# Mutations in a minibinder against bacterial acylphosphatase

Target, bacterial acylphosphatase: MQPHDENAPIEHRLVRVRGLVQGVGFRASCMRHARAHGIAGWVRNCRDGSVEALLQGSPQQLAQMCDWLRHGVPGARVEGLEQSVVHAPSLPLEGFDILPAA

Starting binder: SEEEEEVRRKMEEFRKLSLEEKKERVRRAVRRLLKVVDEPVWGRFLRDALRRLGKEFDDEDIDGLFKYLLYLMVYYPEANQ

Folding the sequences together gives this model.
């Protein structure tokens, strides 16, 4: 965490990513990138072929993460990304995990 | 914080459990949370978790799931009553 972000407001965004996003290492890349940038939460595959993630961080962190999810995941072809702010724990989560498929 | 330390402590204990013990602990937490959550996203998440407990499951996925359930129980303390 950066010193100036210690007390930044924490948001949660539920993100749904569609396209060629399963079976291409998307979840592992998402986890590595989130951990490298101090973003907490989880990612999982969905039965409809999409990937869903819950992201916890500052609004700026989450905007940057969503930009990366749209364009930066090696091997993936993202055809759409939906996001919404959700009500969730105010306690900072520790880490980022791959969770069981929906 | 005290909540963060408690989650870490509970996760240390959880990681030592057998897979069947982990599933039962997760099932219990999910059922408690389902009684109190008031956001549709959490209800869907929790019902998805119950569905998965009856299927293929690896240990890494279940530890992460339980960790997040512990955080939800901090947010919904009524689940601990």
């Amino acid at each position: 965490m950066q010193p100036h972000d210690e007390n930044a407001p924490i948001e949660h965004r539920l993100v749904r990513v569609r396209g060629l996003v399963q079976g291409v290492g998307f979840r592992a890349s998402c986890m590595r990138h989130a951990r490298a940038h101090g973003i907490a939460g989880w990612v999982r595959n969905c039965r409809d072929g999409s990937v869903e993630a819950l992201l916890q961080g500052s609004p700026q962190q989450l905007a940057q993460m969503c930009d990366w999810l749209r364009h930066g995941v090696p091997g993936a072809r993202v055809e759409g990304l939906e996001q919404s702010v959700v009500h969730a724990p105010s306690l900072p989560l520790e880490g980022f995990d791959i969770l069981p498929a929906a | 914080s005290e909540e963060e330390e408690e989650v870490r402590r509970k996760m240390e204990e959880f990681r030592k459990l057998s897979l069947e013990e982990k599933k039962e602990r997760v099932r219990r937490a999910v059922r408690r949370l389902l009684k109190v959550v008031d956001e549709p996203v959490w209800g869907r998440f929790l019902r998805d978790a119950l569905r998965r407990l009856g299927k293929e499951f690896d240990d890494e996925d279940i530890d992460g799931l339980f960790k997040y359930l512990l955080y939800l129980m901090v947010y919904y303390p009524e689940a601990n009553q």

All structures and outcomes here are computed predictions, and none has been confirmed by experiment.

## Y68I+Y71E

Y68I+Y71E is predicted to weaken binding greatly relative to the starting binder, which remains the parent sequence. In the parent, Y68 rests on target W42, L54 and L93, while Y71 meets target L91 and L93 and hydrogen-bonds to the E94 backbone. The candidate loses both rings and cannot be placed reliably.

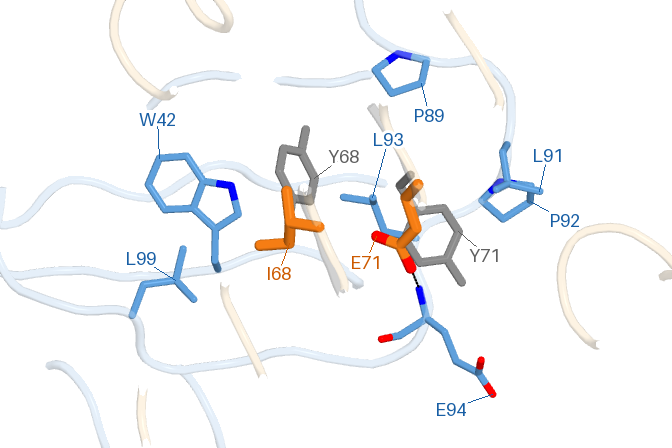
Y68I+Y71E near target W42, L91 and L93, with old side chains gray, new ones orange and target residues blue. In every panel, a dashed line is a polar contact in that particular model; a bond that most other predictions lack is treated as absent in the text.

## L72K+Y75A

L72K+Y75A scores far below the parent sequence. Binder L72 and Y75 both touch target P89, and Y75 also covers target H87 and A88. The candidate's position is uncertain, but adding a charge and removing a ring plausibly spoils packing against this loop.

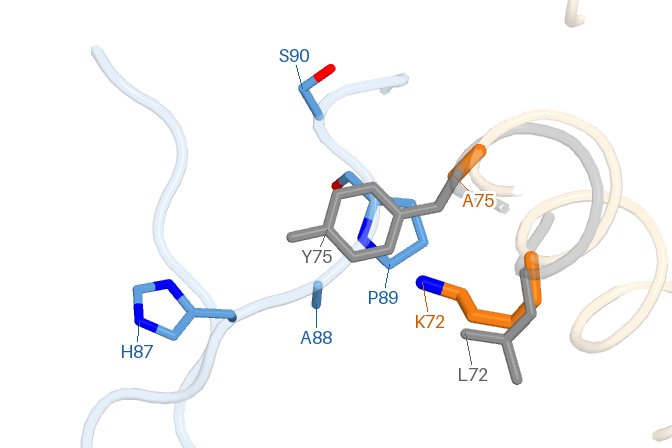
L72K+Y75A laid onto the parent's pose, beside target H87, A88 and P89.

## F45Q

With F45Q, computed binding goes down sharply. Binder F45, in helix 3, lies against target W42 and L99. No dependable complex emerges with glutamine, which is probably too polar for this hydrophobic patch.

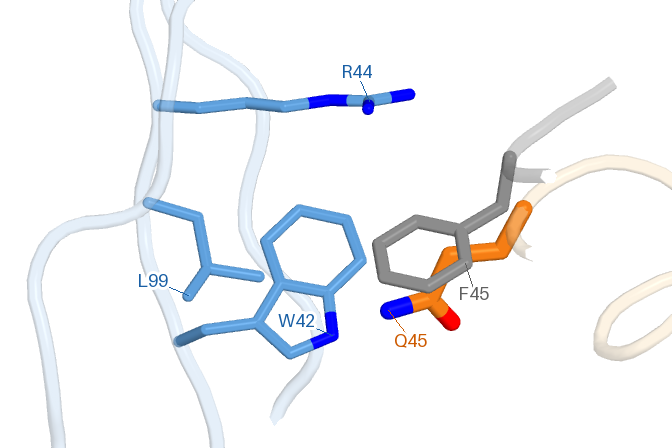
F45Q beside target W42, R44 and L99.

## K67A

K67A is expected to reduce affinity. Binder K67, in helix 4, forms a salt bridge with target D97 and a hydrogen bond to the target E94 backbone. Alanine's side chain can make neither, and the candidate's placement is unclear.

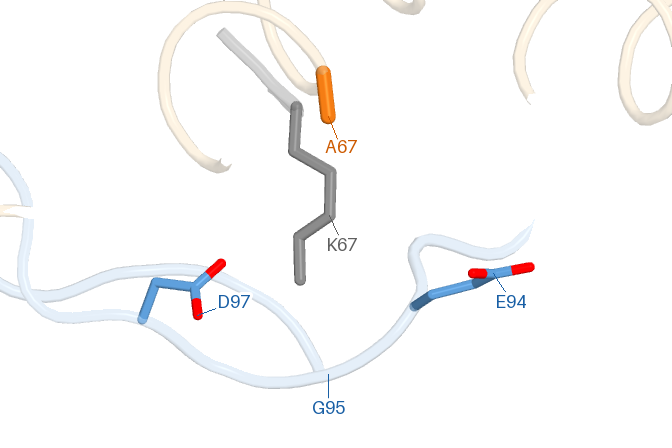
K67A near target E94, G95 and D97.

## D61W+Y71N

D61W+Y71N is predicted to weaken binding severely. In the parent sequence, D61 touches target P100, and Y71 engages target L91, L93 and E94. Added bulk at 61 or the lost ring at 71 could be responsible, but there is no trustworthy structure to inspect.

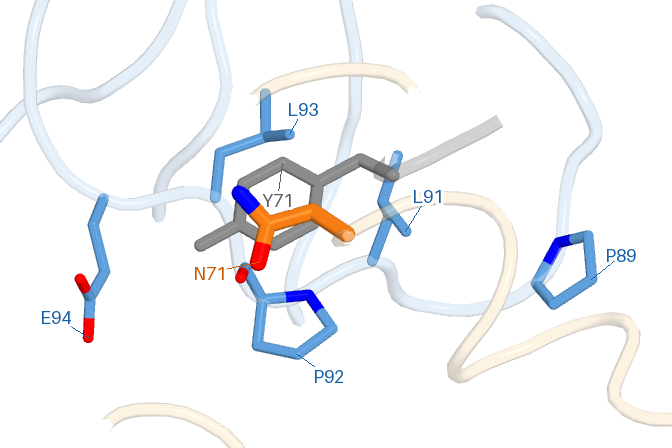
Y71N among target L91, L93 and E94.

## F45Y

F45Y scores far below the parent sequence. It adds just a hydroxyl to the ring that meets target W42 and L99, yet the binder no longer docks convincingly. Together with F45Q, this suggests that the site tolerates polar groups poorly.

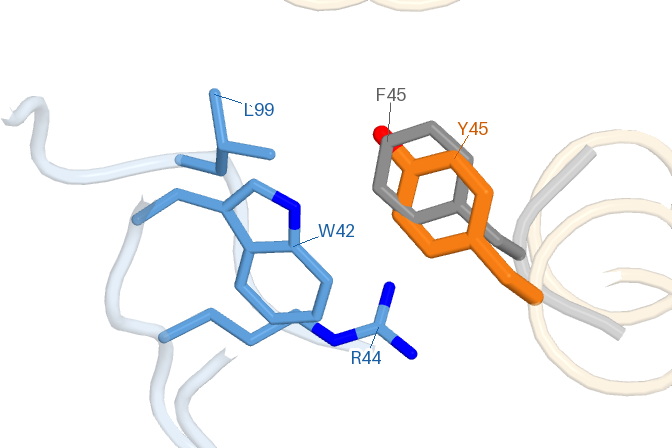
F45Y with target W42, R44 and L99.

## R8K+Y68S

Computed binding goes down steeply for R8K+Y68S. The parent's R8 pairs with target E94, and its Y68 covers target W42, L54 and L93. Lysine keeps the charge, so the lost ring is the likelier cause, although neither mutation is tested alone and the new geometry is uncertain.

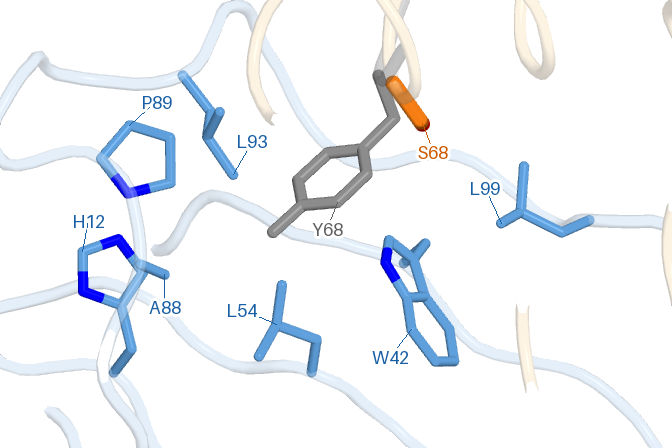
Y68S facing target W42, L54 and L93.

## V74F

V74F leaves computed binding about the same and is not carried forward. Either side chain contacts target L91, so the larger one finds no new partner. Elsewhere, binder V41 loses contact with target V86.

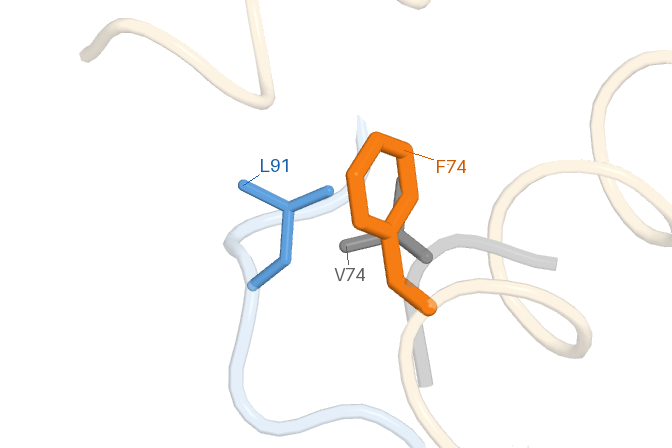
V74F next to target L91.

## R51M+K67I

R51M+K67I is expected to reduce affinity substantially. Binder R51 lies against the like-charged target R47, so methionine might ease repulsion, but isoleucine cannot keep K67's polar links to target E94 and D97. That loss may dominate, though the candidate has no reliable bound arrangement.

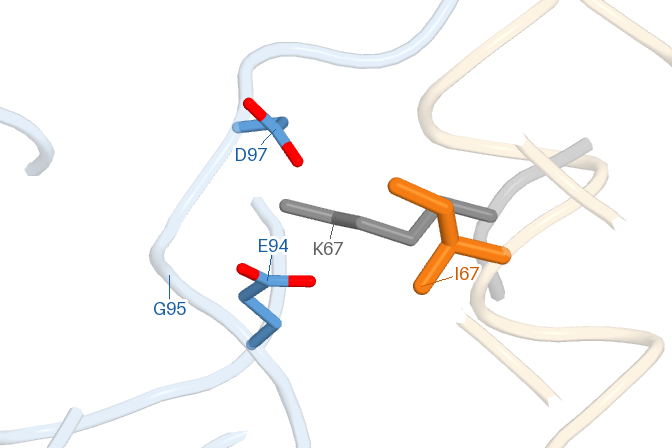
K67I beside target E94, G95 and D97.

## D61S

D61S is predicted to strengthen binding greatly, and this candidate becomes the parent sequence. Aspartate at this helix 4 position touches target P100, whereas serine fits against both L99 and P100. A small, uncharged side chain probably suits these nonpolar neighbours better. The gain comes despite binder E39 and V41 losing their packing against target H87 and V86, respectively.

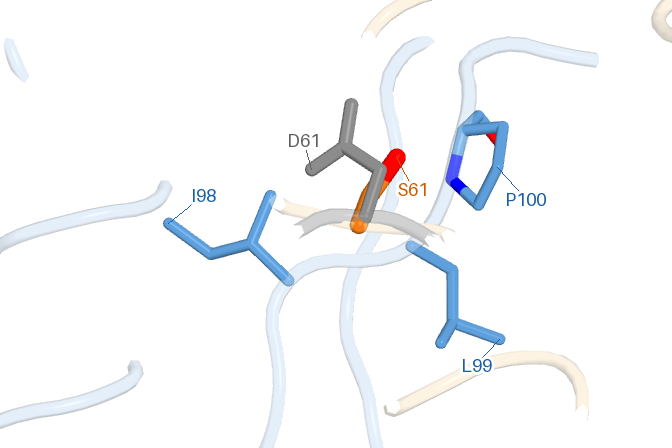
D61S alongside target I98, L99 and P100.

## S61G+Y75V

S61G+Y75V scores far below the new parent sequence. Glycine only grazes target I98, L99 and P100, while valine keeps target P89 but gives up H87 and A88. Binder L65 also loses target P100. Packing thins at both sites, and new contacts elsewhere evidently do not compensate.

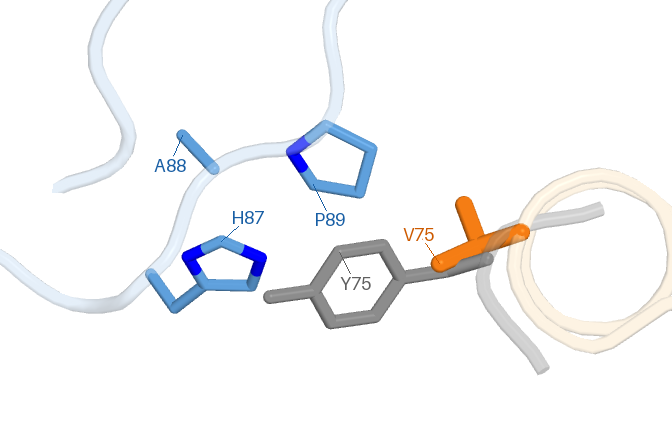
Y75V near target H87, A88 and P89.

## E39D+G64Y

With E39D+G64Y, computed binding goes down markedly. The shorter acid loses E39's hydrogen bond to target H87, while tyrosine presses on target D97, which glycine only brushed. Binder Y68 gains hydrogen bonds, but binder E3 and E4 leave target L91, and binder W42 loses its bond to the target H87 backbone. The added bulk may shift the binder.

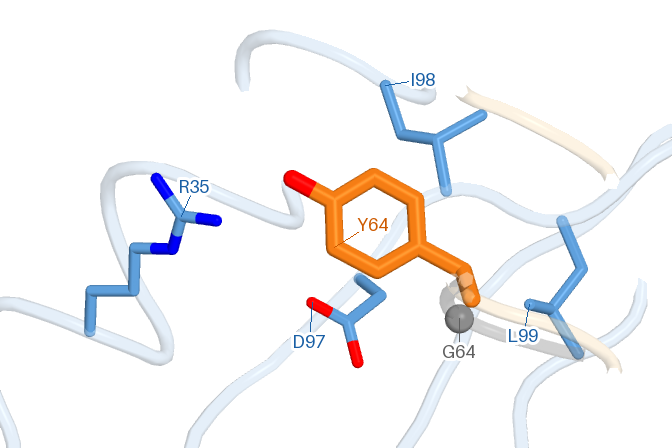
G64Y with target D97, I98 and L99.

## E4Q+E12R

E4Q+E12R is expected to enhance affinity, and both helix 1 mutations join the parent sequence. Q4 keeps the contact with target L91 and adds a hydrogen bond to the P92 backbone, plausibly because an amide can act as a donor. Binder F45 also gains target R44. Position 12 has no lasting target contact before or after, but the credit cannot be divided.

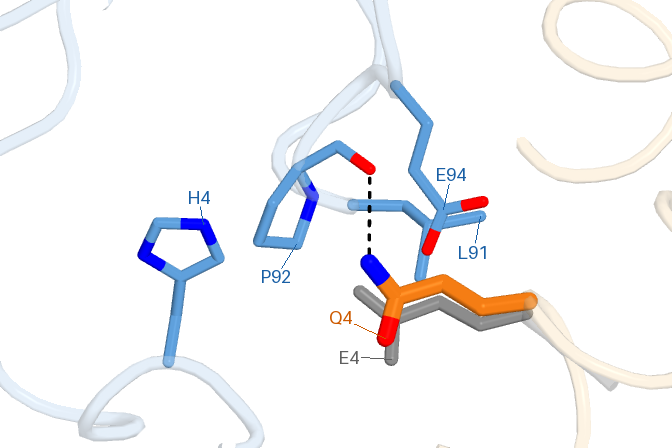
E4Q beside target L91, P92 and E94.

## E39H

E39H scores below the parent sequence. Histidine in this binder loop hydrogen-bonds to the backbone of target H87, a residue the parent's glutamate hardly reaches. However, binder W42 loses its own bond to that backbone, and binder Q4 and F45 lose packing on target L91 and R44, respectively. The new bond may cost more than it returns.

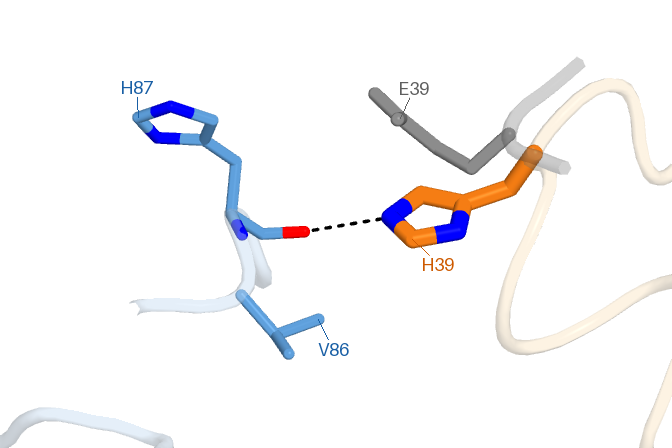
E39H next to target V86 and H87.

## R52S

Computed binding goes up with R52S, which enters the parent sequence. Both side chains only skim target P100 and A101, so direct contacts do not explain the result. Elsewhere, binder E39 and W42 gain packing on target H87 and A88, respectively, and binder R51 stops pressing against the like-charged target R47, changes that may help.

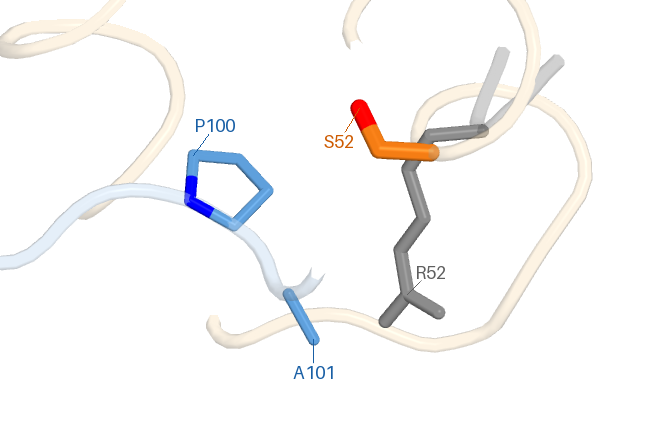
R52S near target P100 and A101.

## L65K+Y68Q

L65K+Y68Q is predicted to weaken binding considerably. Lysine retains leucine's contact with target P100, but glutamine keeps only target W42, losing L54 and L93. Binder S61 also loses target L99. Both mutations put polar groups against nonpolar surface, a probable mismatch.

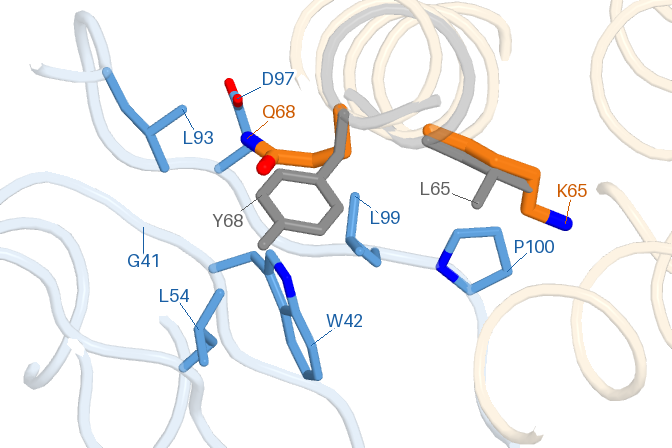
L65K+Y68Q among target W42, L54, L93 and P100.

## E39P+K67Q

E39P+K67Q is expected to reduce affinity. Proline gives up the contact with target H87. Glutamine preserves the hydrogen bond to the target E94 backbone but loses the D97 salt bridge, and binder Y71 loses its own bond to target E94. Like K67A, this hints that the positive charge matters.

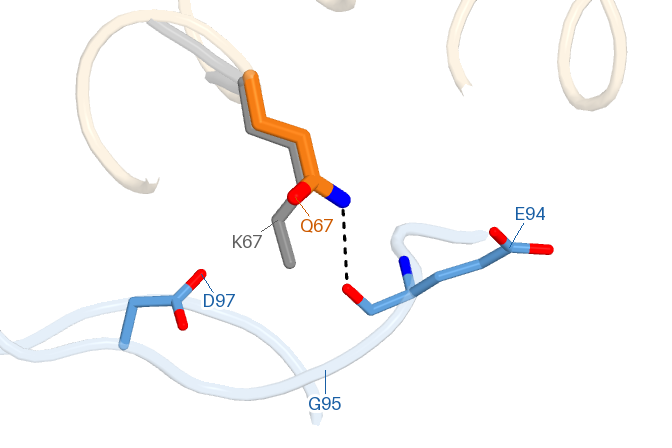
K67Q with target E94, G95 and D97.

## K55D+L65F

K55D+L65F scores far below the parent sequence. Binder loop position 55 loses a faint contact with target A102, while F65 adds target L99 to leucine's contact with P100. Binder D48 stops packing against target R44. These contacts do not readily explain so large a drop, though charge reversal or crowding could contribute.

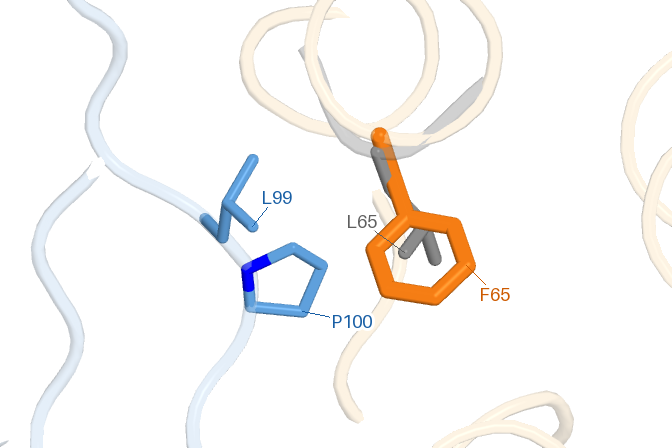
L65F beside target L99 and P100.

## The best design: E4Q+E12R+R52S+D61S

The design carrying these four mutations scores far above the starting binder, and its interface is predicted with confidence.

Final binder: SEEQEEVRRKMREFRKLSLEEKKERVRRAVRRLLKVVDEPVWGRFLRDALRSLGKEFDDESIDGLFKYLLYLMVYYPEANQ

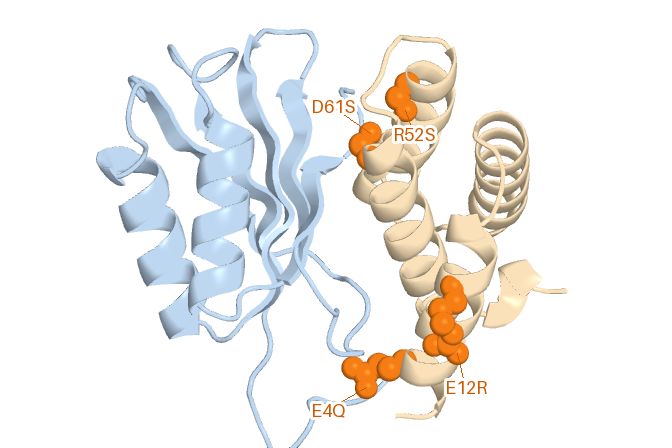
The whole final complex, with the target pale blue, the binder pale orange and the side chains changed by E4Q+E12R+R52S+D61S as orange spheres.

## What this target wants from a binder

The predictions favor an aromatic core: binder F45 against target W42 and L99, and binder Y68 against target W42, L54 and L93. Binder Y71 and Y75 extend this surface along the target loop from H87 to E94. The evidence is clearest for F45, since the tyrosines are only changed alongside other positions.

Around that core, the predictions favor lysine at binder position 67, pairing with target D97, and a small, neutral serine at 61, beside target L99 and P100. They also prefer serine to arginine at binder position 52, and favor E4Q+E12R as a pair.

The changes to avoid are polar groups at binder position 45 and loss of the lysine at 67. Paired mutations also caution against removing the interface tyrosines, replacing L65 or L72, or adding bulk at 64. An extra contact does not by itself raise predicted affinity, especially when established contacts disappear with it.